User: The target is the exodeoxyribonuclease 7 small subunit from Actinomycetes.

Target sequence: MSDAATPPDRPVDSLSYEEARDELVAIVARLEAGSATLEDSLGLWERGEALAARCQSLLDGAYARIAAKDAGEDDADAGVVGIVPEEGEDER

Starting binder: SMPEVRQLAKEILELMGRMDVAMGRTKRALDEGDYRAAAKHNQRVKDLFAEVIEKKKEVRRLMDAMA

Co-folded model of the target and the binder:
């Protein structure tokens, strides 16, 4: 019938975490179900990449604000403590 | 291939479900004033999201190969 009648695409930078997360989940669900054409899937993945980056940016910001308020009482960014990654350190 | 893309999409959905649980725990810890727990749960969210990002990159490569 008509192409995918998705909601209007708001600028990713204007979305809250929950809004960006909900849209990303919907995009992934469409791809899992196989309901999108290849052409639509490529467009959805481009937006999904932007949504994922938005989500990550918002999570990092929320954590940084919380850590600053706690005055480092439970600081996960202390270089001495946070050097035990699962595989190896990238550059730290 | 599309079957590989579908499998990766399923894995991403599972990871996002785990992220949602961890975000709920972060919010609850903030509400209780337990900033140490909030930081711990937020780190789990970041780790899970890094896995989502890796899988999303792989999906993009597969889609590009099919175009």
């Amino acid at each position: 019938m008509s192409d995918a009648a998705t909601p209007p695409d708001r600028p990713v930078d204007s979305l809250s975490y929950e809004e960006a997360r909900d849209e990303l989940v919907a995009i992934v669900a469409r791809l899992e179900a196989g309901s999108a054409t290849l052409e639509d899937s490529l467009g959805l993945w481009e937006r999904g990449e932007a949504l994922a980056a938005r989500c990550q940016s918002l999570l990092d910001g929320a954590y940084a604000r919380i850590a600053a308020k706690d005055a480092g009482e439970d600081d996960a960014d202390a270089g001495v403590v946070g050097i035990v990654p699962e595989e190896g350190e990238d550059e730290r | 291939s599309m079957p590989e893309v579908r499998q990766l999409a399923k894995e991403i959905l599972e990871l996002m479900g785990r992220m949602d649980v961890a975000m709920g725990r972060t919010k609850r810890a903030l509400d209780e004033g337990d900033y140490r727990a909030a930081a711990k749960h937020n780190q789990r969210v970041k780790d899970l999201f890094a896995e989502v990002i890796e899988k999303k990159k792989e999906v993009r490569r597969l889609m590009d190969a099919m175009a």

All structures and outcomes here come from computation, not from measured binding.

What does the first trial, F to L at position 49 of the binder, do?

Advisor: It is predicted to be very helpful and becomes the baseline. On the binder's second helix, F49 lay against the target's A52, whereas L49 meets C55 and Q56. The binder shifts, and its first helix gains contacts with the target's L31 and A29. The smaller hydrophobic side chain may let the helices seat better.

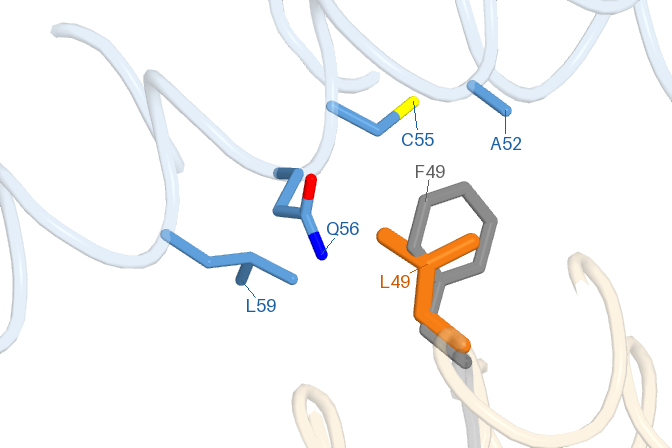
F to L at position 49 near the target's A52, C55, Q56 and L59, with the old binder overlaid on the new pose (old side chain gray, new orange, target blue). In every panel, a dashed line is a polar contact in that particular model; the text goes by what most predictions agree on, which may be fewer bonds.

User: What about L to N at position 13?

Advisor: That is predicted to be harmful, so L13 stays. From the first helix, leucine rests against the target's V25, V28, A29 and E32. Asparagine loses A29 and only grazes the rest, probably being too polar for this largely hydrophobic patch.

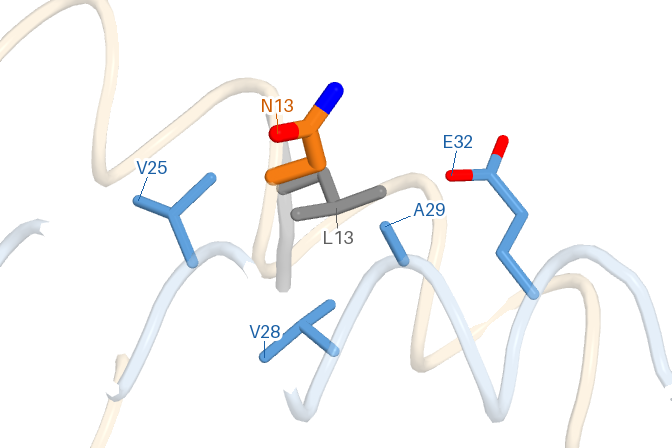
L to N at position 13, with the target's V25, V28, A29 and E32.

User: And M to F at position 16?

Advisor: The mutation is predicted to be harmless but no improvement, and the baseline stands. The ring keeps methionine's contacts with the target's L24 and V25 and adds R21, suggesting room to spare.

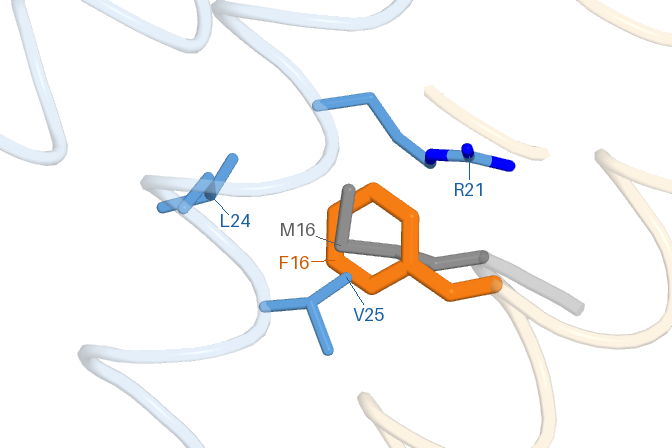
M to F at position 16, beside the target's R21, L24 and V25.

User: How does L to T at position 49 fare?

Advisor: It is predicted to be harmful and is dropped. Threonine hydrogen-bonds to the target's Q56 but loses leucine's packing against C55 and Q56, and the binder repositions. The bond apparently cannot replace that nonpolar contact.

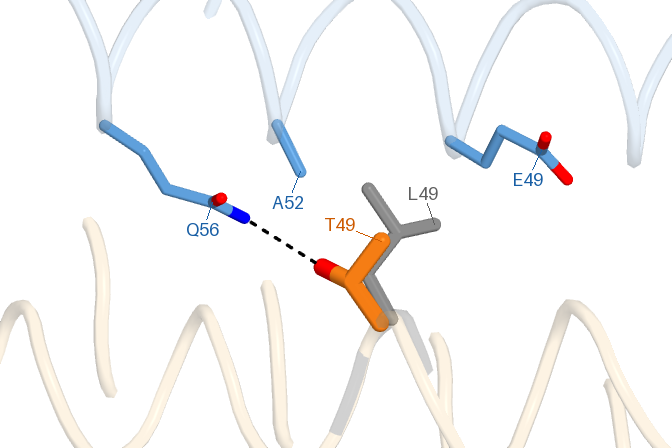
L to T at position 49 near the target's E49, A52 and Q56, with the old binder overlaid.

User: What happens with K to L at position 10?

Advisor: This one is predicted to be very harmful, so K10 remains. Lysine only brushes the target's E32, and leucine has no consistent partner. The binder adopts another pose, but these contacts don't explain so large a loss.

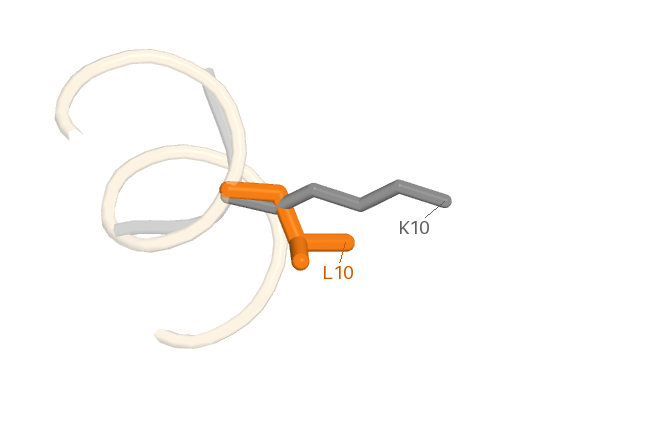
K to L at position 10, with the old binder overlaid and no target residue near enough to draw.

User: And K to N at position 56?

Advisor: It is predicted to be harmless, leaving the baseline unchanged. On the second helix, lysine lies along the target's L24, W45, G48 and E49. The shorter asparagine retains only W45, including a backbone hydrogen bond, so lysine's charge seems dispensable.

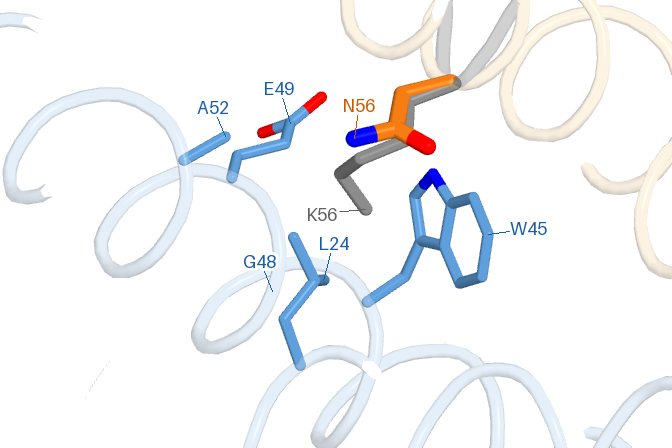
K to N at position 56, with the target's L24, W45, G48 and E49.

User: What about V to I at position 59 with M to F at position 66?

Advisor: Together they are predicted to be neutral and are not kept. Isoleucine preserves valine's contact with the target's W45 and reaches L31, while phenylalanine loosens methionine's contact with L38. These changes might offset each other.

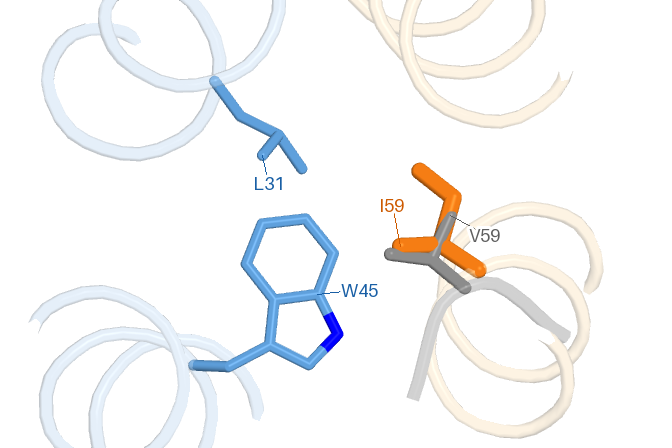
V to I at position 59, beside the target's L31 and W45.

User: How about R to A at position 36 with N to S at position 42?

Advisor: The pair is predicted to be helpful, and both enter the baseline. Where arginine skimmed the target's D70, A36 makes a backbone hydrogen bond to it. Serine gives up asparagine's hydrogen bond to the target's L59 backbone and most of its contact with I66, while the binder's K46 and L49 gain the target's Y63 and L59, respectively. Smaller side chains may let the second helix settle closer, though neither mutation can be credited alone.

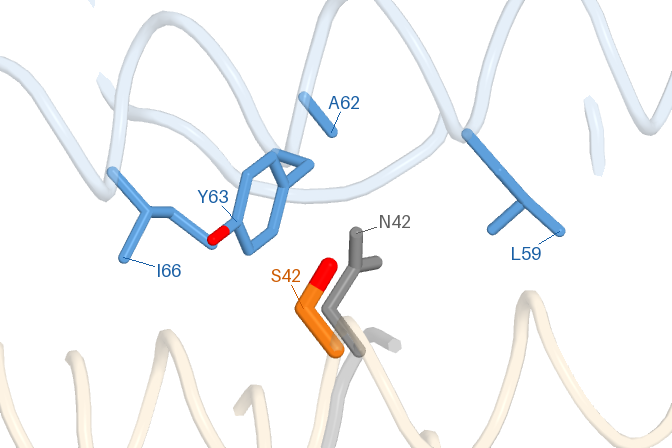
N to S at position 42, with the target's L59, Y63 and I66.

User: What does M to F at position 16 do on this baseline?

Advisor: Again it is predicted to be harmless, and M16 stays. Both side chains meet the target's L24 and V25, and the ring's packing against R21 replaces a backbone hydrogen bond there.

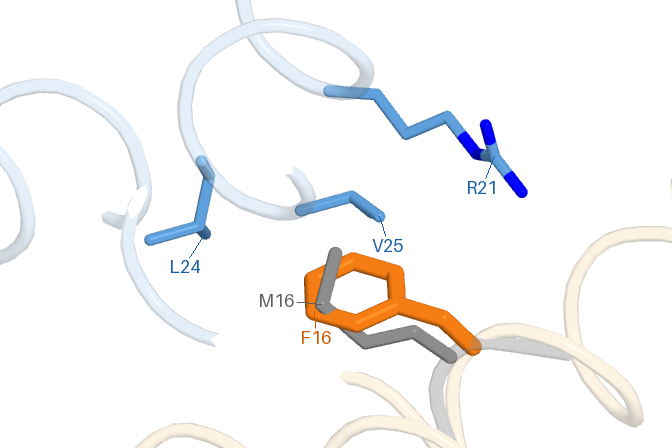
M to F at position 16, near the target's R21, L24 and V25.

User: And R to T at position 6 with D to N at position 20?

Advisor: This combination is predicted to be very harmful and is discarded. R6 hydrogen-bonded to the backbone of the target's E32, while threonine finds no lasting partner. D20 lightly touched the target's R21; in an altered pose, N20 forms a backbone hydrogen bond with it and meets L24 and V25. Losing either arginine's reach or aspartate's charge could be responsible.

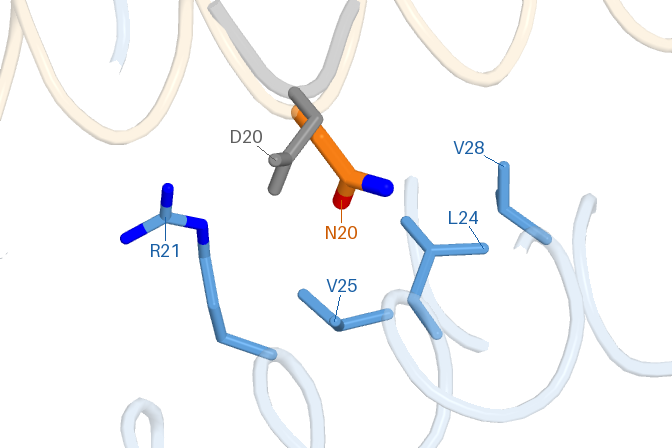
D to N at position 20 near the target's R21, L24 and V25, with the old binder overlaid.

User: What about K to M at position 56?

Advisor: It is predicted to be helpful, and M56 joins the baseline. Methionine keeps lysine's contacts with the target's L24, W45, G48 and E49. Elsewhere, the binder's R6, K27 and I53 gain the target's A33, V84 and Q56, respectively. A long, uncharged chain probably suits this partly hydrophobic site, offering reach that asparagine lacked without lysine's charge.

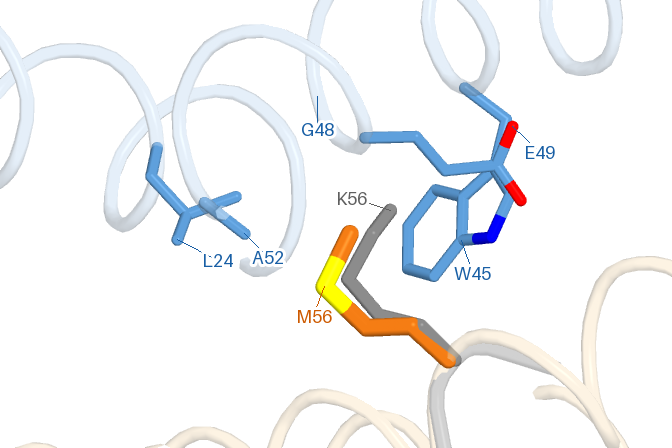
K to M at position 56, with the target's L24, W45, G48 and E49.

User: And V to S at position 45?

Advisor: The change is predicted to be harmless, though it is not adopted. Serine weakens valine's contact with the target's L59, but the binder's M23 moves from the target's Y17 to L59, perhaps compensating.

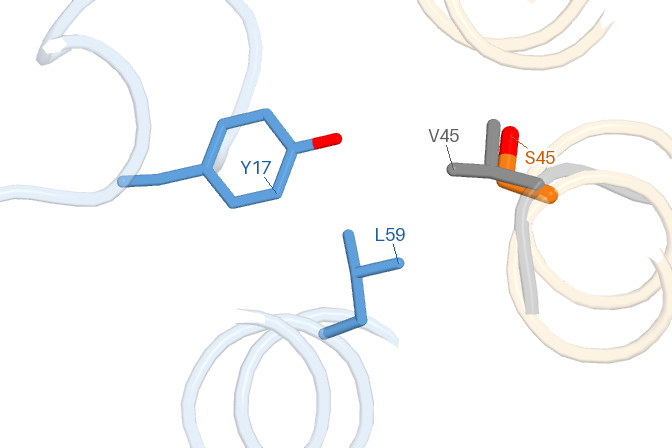
V to S at position 45, beside the target's Y17 and L59.

User: How does K to D at position 10 fare?

Advisor: It is predicted to be harmless, and the baseline holds. Aspartate puts a like charge near the target's E32, which lysine hardly touched. Given leucine's result, polarity may matter more here than the sign of the charge.

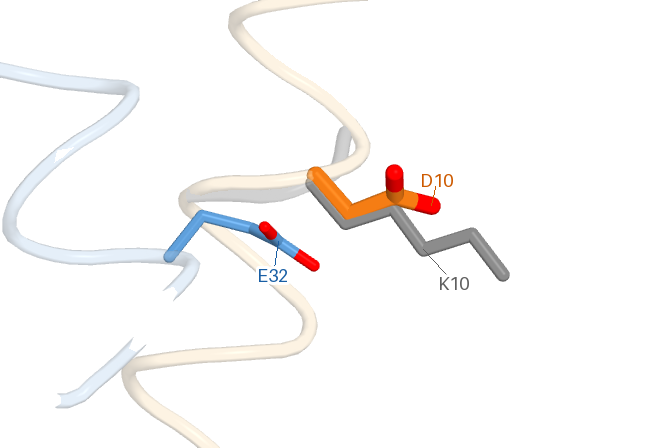
K to D at position 10, next to the target's E32.

User: What about M to Q at position 16?

Advisor: This too is predicted to be harmless and is not carried forward. Glutamine loses the target's L24, keeps V25 and adds a backbone hydrogen bond to R21. The position seems to accept varied, fairly large side chains.

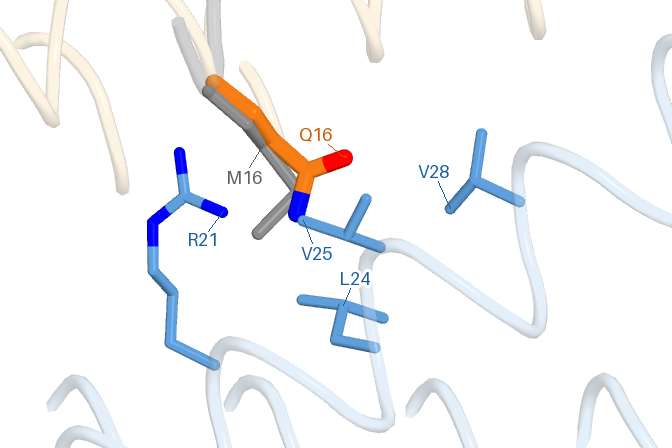
M to Q at position 16, with the target's R21, L24 and V25.

User: And K to R at position 10 with L to K at position 49?

Advisor: Together they are predicted to be very harmful, so neither is kept. R10 gains a salt bridge with the target's E32, and K49 one with D60. However, K49 abandons leucine's contacts with the target's C55 and L59, and the binder's V45 and K46 also lose L59. Disrupting that hydrophobic cluster is a plausible cause, though the mutations are not separated.

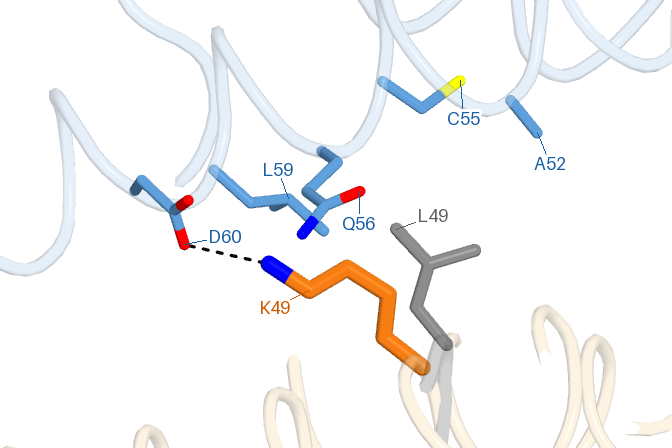
L to K at position 49, near the target's C55, Q56, L59 and D60.

User: What does M to V at position 19 do?

Advisor: It is predicted to be harmful, so M19 stays. Both first-helix side chains just graze the target's Y17, although the binder's K46 loses the target's L59. The local contacts offer little explanation; valine's lower helix propensity might contribute.

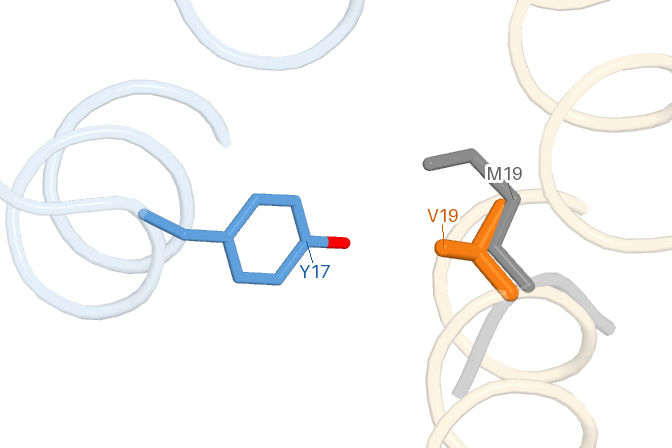
M to V at position 19, beside the target's Y17.

User: How about A to G at position 38 with Q to E at position 43?

Advisor: They are predicted to be neutral, and the baseline stays. Glycine, like alanine, scarcely reaches the target's I66, and glutamate rests against Y63 as glutamine did.

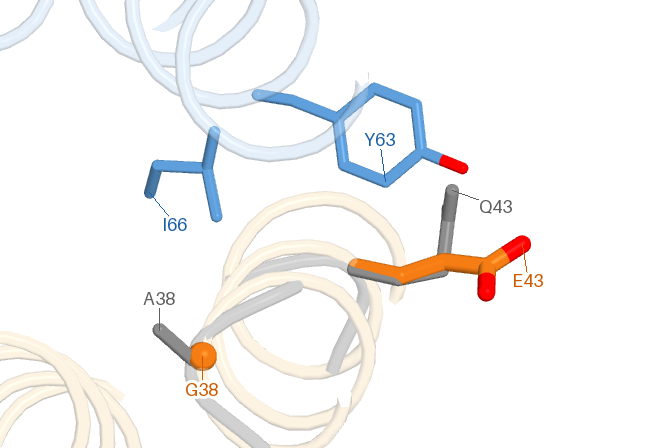
Q to E at position 43 and A to G at position 38, with the target's Y63 and I66.

User: And K to L at position 27 with L to Y at position 49?

Advisor: The pair is predicted to be harmful and is set aside. L27 loses lysine's contact with the target's V84 and only brushes I83. Y49 keeps leucine's partners and adds packing and a hydrogen bond at the target's A52, but the binder's R6 loses its bonds to the target's E32 and A33. A ring may seat the binder less well, as with the original F49, though L27 could also be responsible.

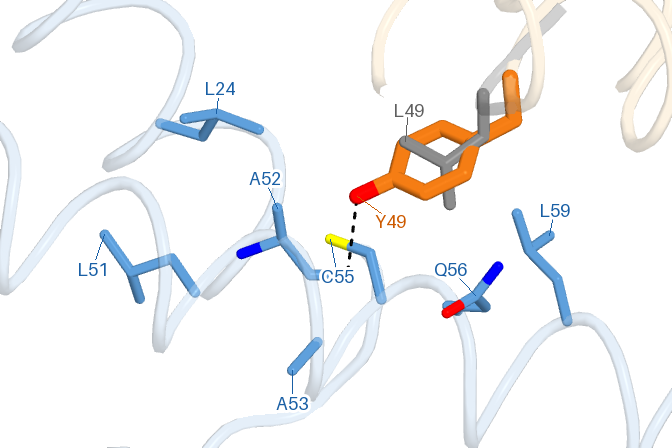
L to Y at position 49, with the target's A52, C55, Q56 and L59.

User: Which design is best overall, and what does this target want?

Advisor: The best carries R to A at position 36, N to S at position 42, F to L at position 49 and K to M at position 56. It is predicted to be far better than the start, with a confidently modelled interface.

Final binder: SMPEVRQLAKEILELMGRMDVAMGRTKRALDEGDYAAAAKHSQRVKDLLAEVIEKMKEVRRLMDAMA

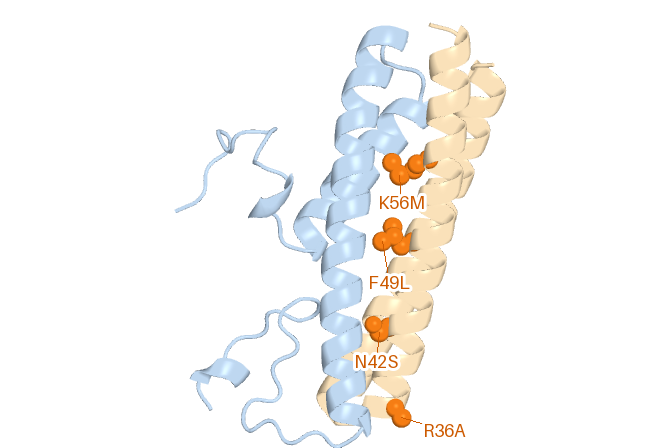
The final complex, with the target pale blue, the binder pale orange and the mutated side chains as orange spheres.

The predictions favor nonpolar, non-aromatic side chains at the main contacts: binder L13 against the target's V25, V28 and A29, L49 against C55, Q56 and L59, and M56 beside L24 and W45. Small residues at binder positions 36 and 42 are favored as a pair. The binder's R6, which bonds to the target's E32 and A33 backbone, and D20, which pairs with R21, appear worth keeping, though they were only changed together. Binder positions 16 and 45 tolerate the substitutions tried.

The predictions disfavor asparagine at binder position 13, leucine at 10 and valine at 19. At 49, they argue against rings and against trading hydrophobic contact for a hydrogen bond or salt bridge, although tyrosine and lysine appeared only alongside other mutations.